Side-chain changes in a minibinder modelled against an RHS repeat protein

The target is an RHS repeat domain-containing protein from Gammaproteobacteria.

Target sequence: DHSGRLIQRVDALGHSVEFGYDAYGRLLHLSNENHERYCFEWDALDRLLAQQDLDGSGRIYQYNPLDDVTAIHHIPAPNAEPELDGKDSAEPHTPLVHHFERDALGRLIRKRTDDGITEYAYDNADNLLAISFTDNQGDQQRLDYSYD

Starting minibinder sequence: MMRISKNELEFEYKLKKHTLILIVKPSDDDPNLFRVIVRIIDKNGKESVGEVDFDAEHLRKVFKALPFVFGEDMIEQYFMKKALKKFIREHER

The two are predicted to dock like this:
């Protein structure tokens, strides 16, 4: 499109992903040829309020007045049956709400769930140096990153 | 997984039922446009592909959703947003 409109191409075999938009150009869905969709809902400030992922699961986002995400509510897929061969595995406990904290520079420094706390450390150039998880019993796991 | 080069960004996310691949690069058809390619690969290896060219303004609007699609971890979404913003800035005319 010569007017700056979106130009979508379709595979001749019909195995395509289509992008759908609202009147403001914001992405509303990604759809495959079987009409399975990622779906998106937006607020009046152009912030993502909710999404539904391809498997039917969802996420709902909460924001502070600076438009930073402060919480995500995870919604399980309505038809999610465990198709894993792990029926003998422990019943999964997936935290439904993730809470996020930021430093004065707006960098993500902490995630809190009912399973524990994840912390993020940065150097002076905003490179991620470490991710640490501390469970509710105080046991810690840590990943370190190196930069040349 | 994120791969960054001077002329292409590629993000790959292995989800429970699908692998999702996002590619952002300058359009081969118009130097003022960006090409976004989405590939969805199901468990059987069947691939569905969509390509759309965006100018920078429309890409920024679509960009608000793309990190949420591909990043299940907020830290991945954070770095994806930074990489996309830098890529758009460096390639827009």
């Amino acid at each position: 499109d010569h007017s700056g409109r979106l130009i979508q191409r379709v595979d001749a075999l019909g195995h395509s992903v289509e992008f759908g938009y609202d009147a403001y150009g914001r992405l509303l869905h990604l759809s495959n040829e079987n009409h399975e969709r990622y779906c998106f809902e937006w607020d009046a400030l152009d912030r993502l309020l909710a999404q539904q992922d391809l498997d039917g699961s969802g996420r709902i986002y909460q924001y502070n007045p600076l438009d930073d995400v402060t919480a995500i509510h995870h919604i399980p897929a309505p038809n999610a049956e465990p198709e894993l061969d792990g029926k003998d595995s422990a019943e999964p406990h997936t935290p439904l709400v993730h809470h996020f904290e930021r430093d004065a520079l707006g960098r993500l420094i902490r995630k809190r769930t009912d399973d524990g706390i994840t912390e993020y450390a940065y150097d002076n150039a905003d490179n991620l140096l470490a991710i640490s998880f501390t469970d509710n019993q105080g046991d810690q796991q840590r990943l370190d990153y190196s930069y040349d | 997984m994120m791969r960054i080069s001077k002329n292409e960004l590629e993000f790959e996310y292995k989800l429970k039922k699908h692998t999702l691949i996002l590619i952002v690069k300058p359009s081969d058809d118009d130097p003022n446009l960006f090409r976004v390619i989405v590939r969805i690969i199901d468990k059987n290896g069947k691939e569905s592909v969509g390509e759309v060219d965006f100018d920078a303004e429309h890409l920024r609007k679509v960009f608000k959703a793309l990190p949420f699609v591909f990043g299940e971890d907020m830290i991945e979404q954070y770095f994806m947003k930074k990489a996309l913003k830098k890529f758009i800035r460096e390639h827009e005319r």

All structures and outcomes here are computed rather than measured, so experiments might show different effects on binding.

The first mutant is V38F, in the binder's fourth strand, where the valine rests against target F19. It is predicted to bind more weakly than the starting design. The model finds no reliable placement for it on the target, so its contacts cannot be read, though a phenyl ring may be too bulky for the space beside F19.

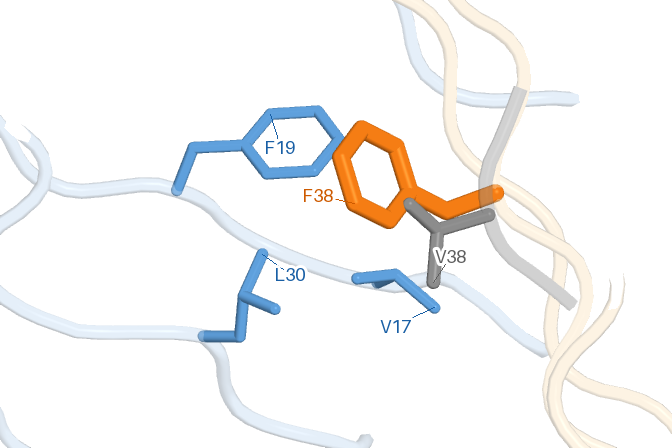
V38F near target V17, F19 and L30, with the old side chain gray, the new one orange and target residues blue. Dashes in these pictures mark polar contacts in a single prediction; the text counts only contacts that most of the models share.

V52H replaces a valine in the binder's fifth strand that lies against target L6 and F19. Predicted binding is about the same, and the valine stays. The histidine keeps F19 but loses L6, while binder H58 settles against target Y21 and G25, which may offset the loss.

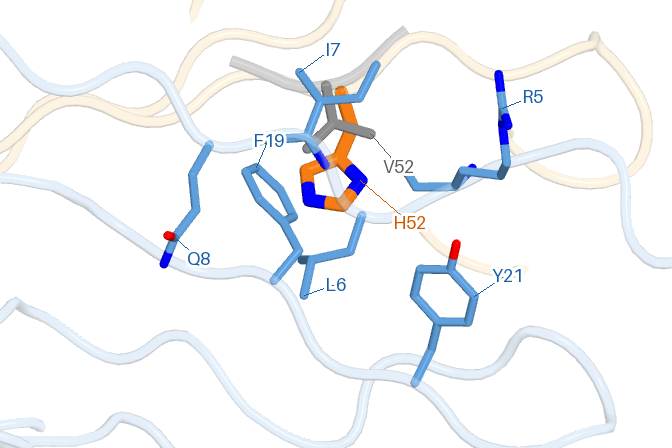
V52H with target residues including L6, F19 and Y21.

On the same binder strand, K46R changes a lysine that leans on target H15 and forms a salt bridge with target E33. The complex is predicted to be about as stable as before, so the change is set aside. Arginine gives up the salt bridge and hydrogen-bonds to H15, apparently trading one polar interaction for another of similar worth.

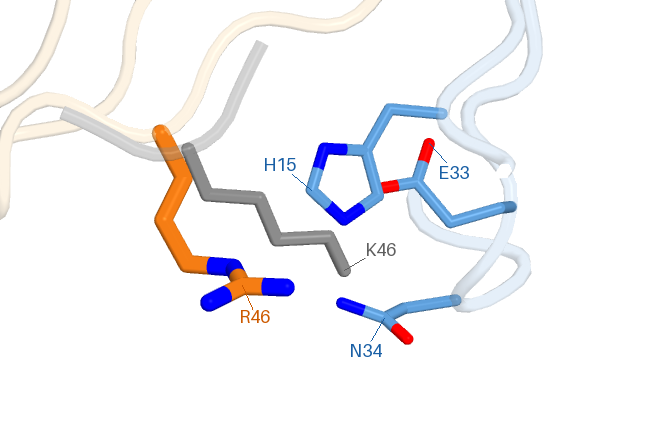
K46R with target H15, E33 and N34.

Binder S48, two residues along, hydrogen-bonds to target E33 and becomes lysine in S48K. This change is predicted to destabilize the complex. The mutant's position on the target is uncertain. Although lysine could in principle pair with E33, the site may have room only for a short side chain.

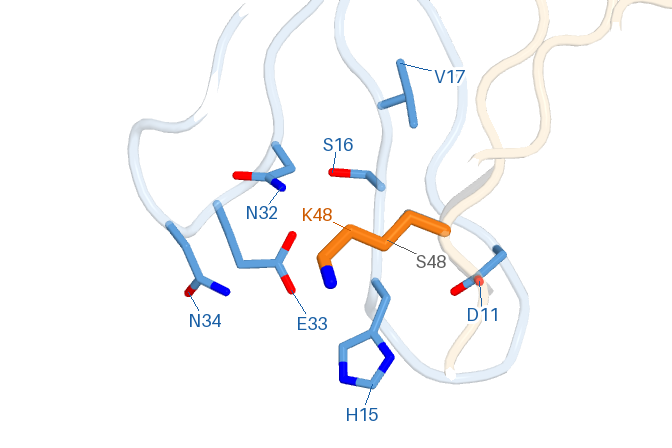
S48K with target residues including H15, S16 and E33.

E47L alters the intervening binder residue, a glutamate that only grazes target H15. Predicted binding is essentially unchanged, and the change is not kept. Leucine is just as remote from the target, which probably explains why removing the charge matters so little.

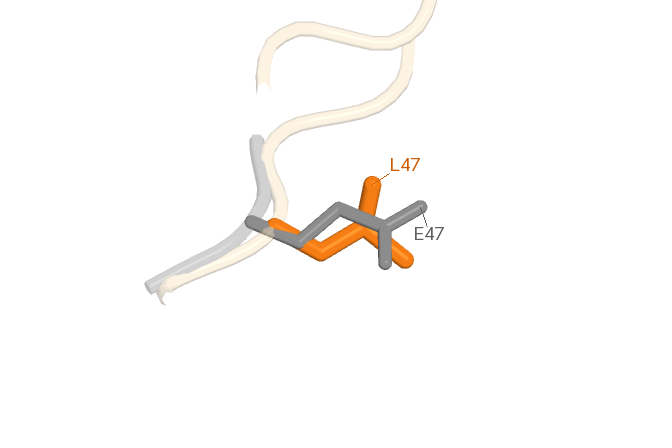
E47L, with no target residue close enough to be drawn.

In the binder's first helix, H58Q replaces a histidine that makes only glancing contact with target G4. The mutant is predicted to bind more tightly and becomes the best design so far. Glutamine hydrogen-bonds to the backbone of target G25. Its flexible side chain and terminal amide seem to reach a partner in this loop that the histidine ring does not engage in the starting design.

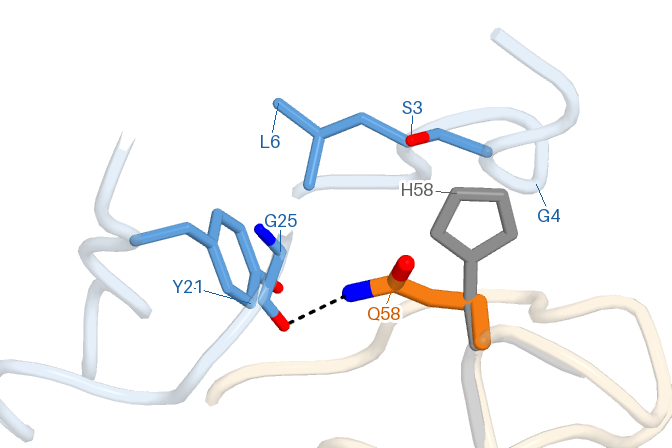
H58Q with target residues including G4, Y21 and G25.

With Q58 in place, F68E changes a binder phenylalanine that nestles against target L48, Y61 and V69 and hydrogen-bonds through its backbone to target R59. Predicted binding is far weaker than for the best design so far. Glutamate retains L48 and the backbone bond but loses Y61 and V69, and binder A65 parts from target F40. The likely cause is that a charged group cannot replace an aromatic ring on this largely nonpolar patch.

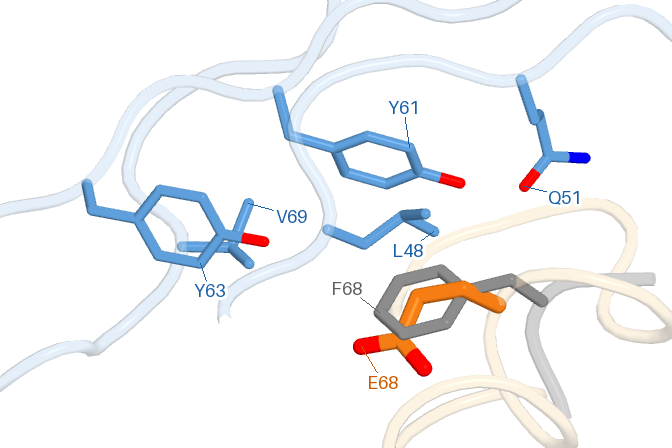
F68E with target residues including L48, Y61 and V69.

Q58W returns to the binder glutamine that bonds to the backbone of target G25. The change is predicted to destabilize the complex greatly. Tryptophan lies against G25 without the hydrogen bond, the binder shifts, and its S48 loses touch with target H15 and E33. Taken together, the three residues tried here suggest that a slim polar side chain suits the site best and that a large ring displaces the binder.

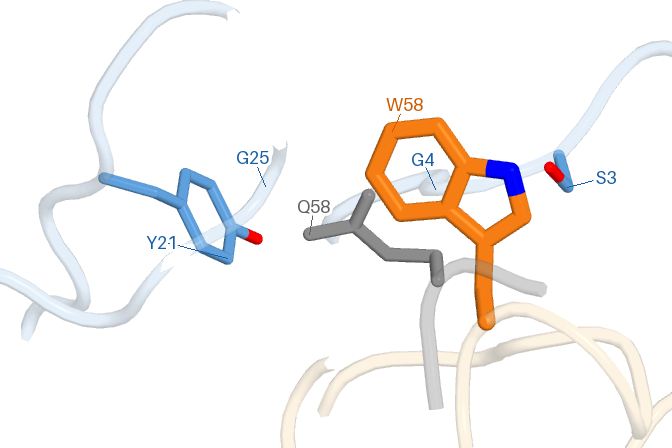
Q58W with target S3, G4, Y21 and G25.

D53E lengthens an aspartate in the binder's fifth strand that touches target I7. No appreciable difference in binding is predicted, and aspartate is retained. Glutamate keeps I7 and adds both a salt bridge and a backbone hydrogen bond with target R5. However, binder V36 and V38 lose their respective contacts with target F19 and V17, perhaps cancelling the gain.

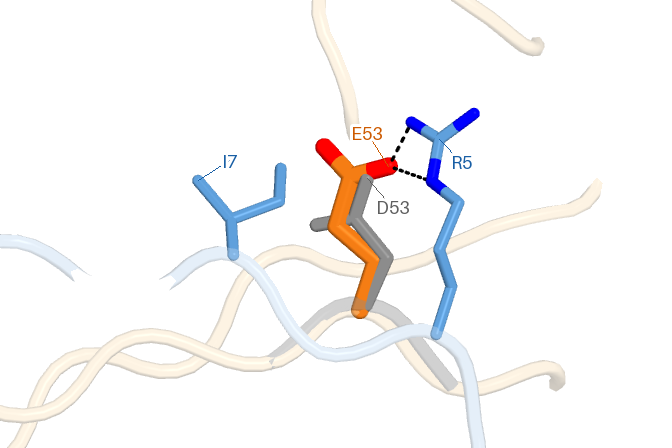
D53E with target R5 and I7.

In the binder's second helix, I75F replaces an isoleucine seated against target L108 and Y120. This mutant is predicted to bind more weakly. The ring contacts target L128 instead, while binder F79 loses that same residue and binder M74 picks up L108. Phenylalanine thus seems to rearrange the packing and take over a neighbor's partner without filling the isoleucine's site.

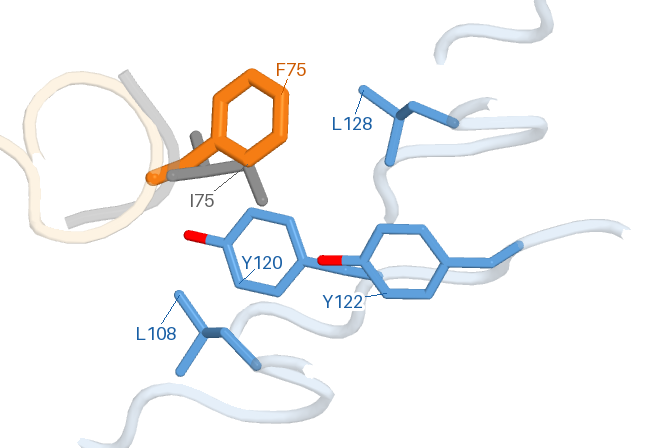
I75F with target L108, Y120, Y122 and L128.

I40E puts a glutamate in the binder's fourth strand, where isoleucine touches target V17. A large drop in the stability of the complex is predicted. The glutamate hydrogen-bonds to target N32, but it loses V17 and sits close to the like charge of target E36. Repulsion and lost nonpolar contact probably outweigh the new bond.

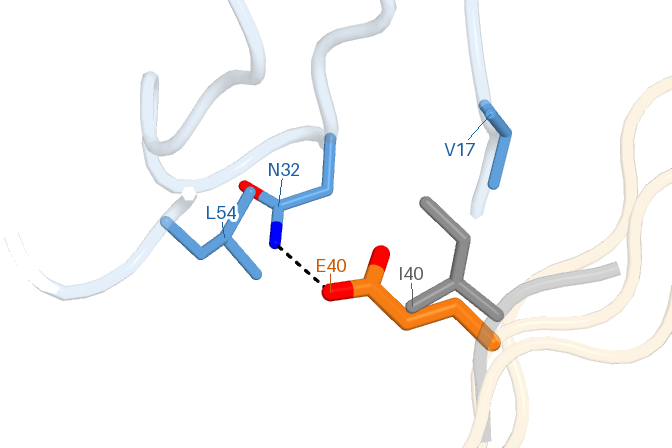
I40E with target V17, N32 and L54.

K64E reverses the charge of a lysine in the binder's first helix that lies along target W42. Weaker binding is predicted. Glutamate makes no lasting contact with the target, and the adjacent binder A65 loses target L27 and F40. Lysine's long aliphatic stem probably suits the tryptophan ring better, and nearby target D46 may also disfavor an acid.

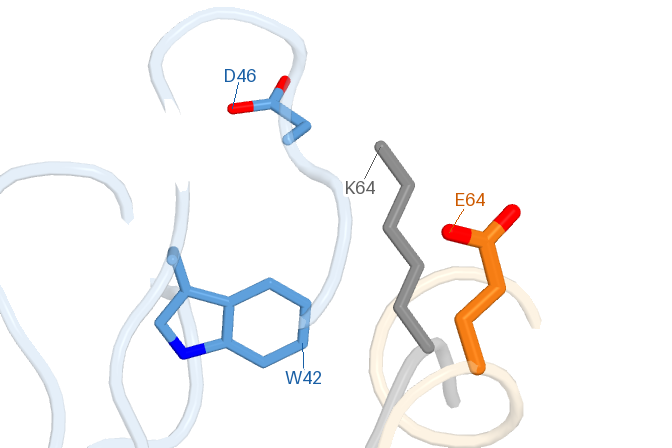
K64E with target W42 and D46.

I40M revisits the binder isoleucine that touches target V17. It is predicted to stabilize the complex, and the design carrying H58Q + I40M becomes the best so far. Methionine keeps V17 and also reaches target N32 and Y38, although binder H18 loses a hydrogen bond to Y38. A flexible, uncharged side chain appears to cover more of this surface than isoleucine does, without the repulsion that glutamate meets.

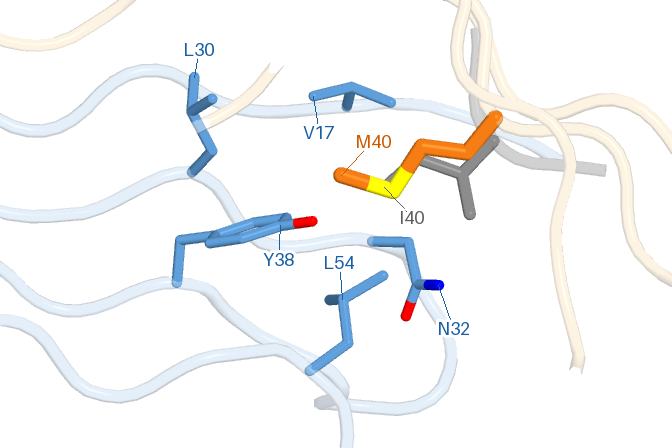
I40M with target residues including V17, N32 and Y38.

On this new background, M74L changes a methionine in the binder's second helix that sits against target V69, I72 and F100. The mutant is predicted to bind about as tightly, and methionine stays. Leucine touches the same residues, suggesting that this patch accepts either medium-sized hydrophobic side chain.

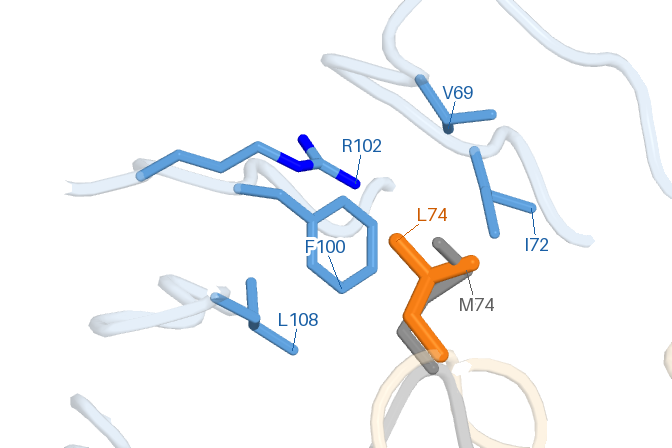
M74L with target residues including V69, I72 and F100.

Further along that helix, K82H replaces a binder lysine that forms a salt bridge with target D126 and hydrogen-bonds to its backbone. The change is predicted to destabilize the complex. Histidine has no steady partner on the target, and binder I75 loses target L128. Being shorter and mostly neutral, histidine probably lacks both the reach and the charge to hold D126.

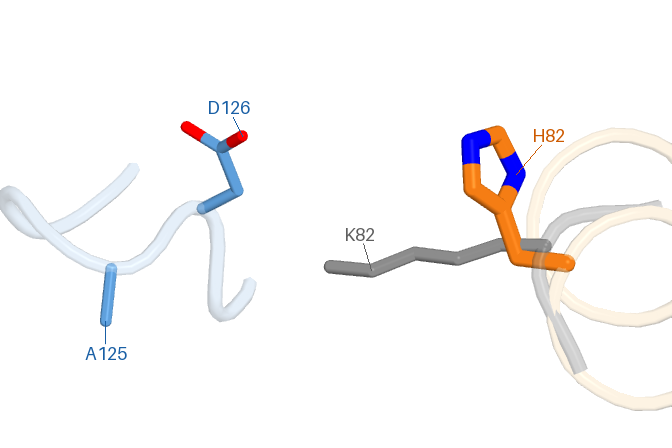
K82H with target A125 and D126.

E57K reverses the charge of a glutamate in the binder's first helix that has no persistent contact with the target. The mutant is predicted to bind more tightly, and the change is kept. The lysine makes no lasting contact either. Elsewhere, binder K61 gains target R26, while binder F54 loses target L6 and binder K82 loses its hydrogen bond to the D126 backbone. These contacts do not explain the gain, although a more positive binder might better complement this acidic target.

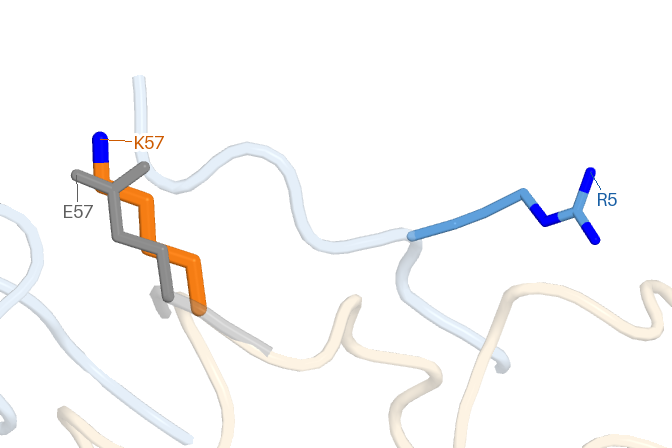
E57K with target R5.

The best design overall carries I40M + E57K + H58Q. It is predicted to bind far more tightly than the starting design, and its interface is modelled with confidence.

Final minibinder sequence: MMRISKNELEFEYKLKKHTLILIVKPSDDDPNLFRVIVRMIDKNGKESVGEVDFDAKQLRKVFKALPFVFGEDMIEQYFMKKALKKFIREHER

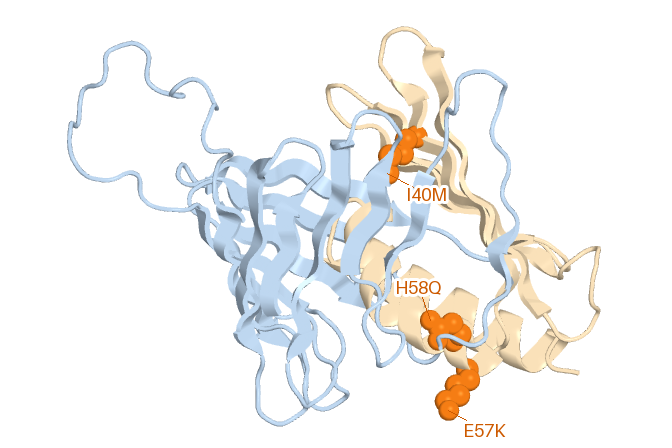
The whole final complex, with the target pale blue, the binder pale orange and the side chains that differ from the start as orange spheres.

The predictions favor a binder that pairs a strand with the target's backbone and covers the adjoining nonpolar surface. In the final model, binder V49 and D53, in the fifth strand, supply backbone hydrogen bonds to target H15, V17 and R5. The hydrophobic positions that carry the interface prefer a compact valine at 38 against target V17 and F19, a flexible methionine at 40 reaching target V17, N32 and Y38, and an aromatic ring at 68 against target L48 and Y61. In the second helix, methionine or leucine suits position 74 beside target V69, I72 and F100, and isoleucine suits position 75 beside target L108 and Y120.

Among the binder's polar positions, the predictions favor serine at 48 for target E33, glutamine at 58 for the target G25 backbone, and lysines at 64 and 82 for target W42 and D126. Lysine is also preferred to glutamate at 57, for reasons that remain unclear, while positions 46, 47, 52 and 53 tolerate the substitutions tried. The changes to avoid, according to the models, are acids at 40, 64 and 68, large rings at 38, 58 and 75, a long lysine at 48, and loss of the lysine at 82.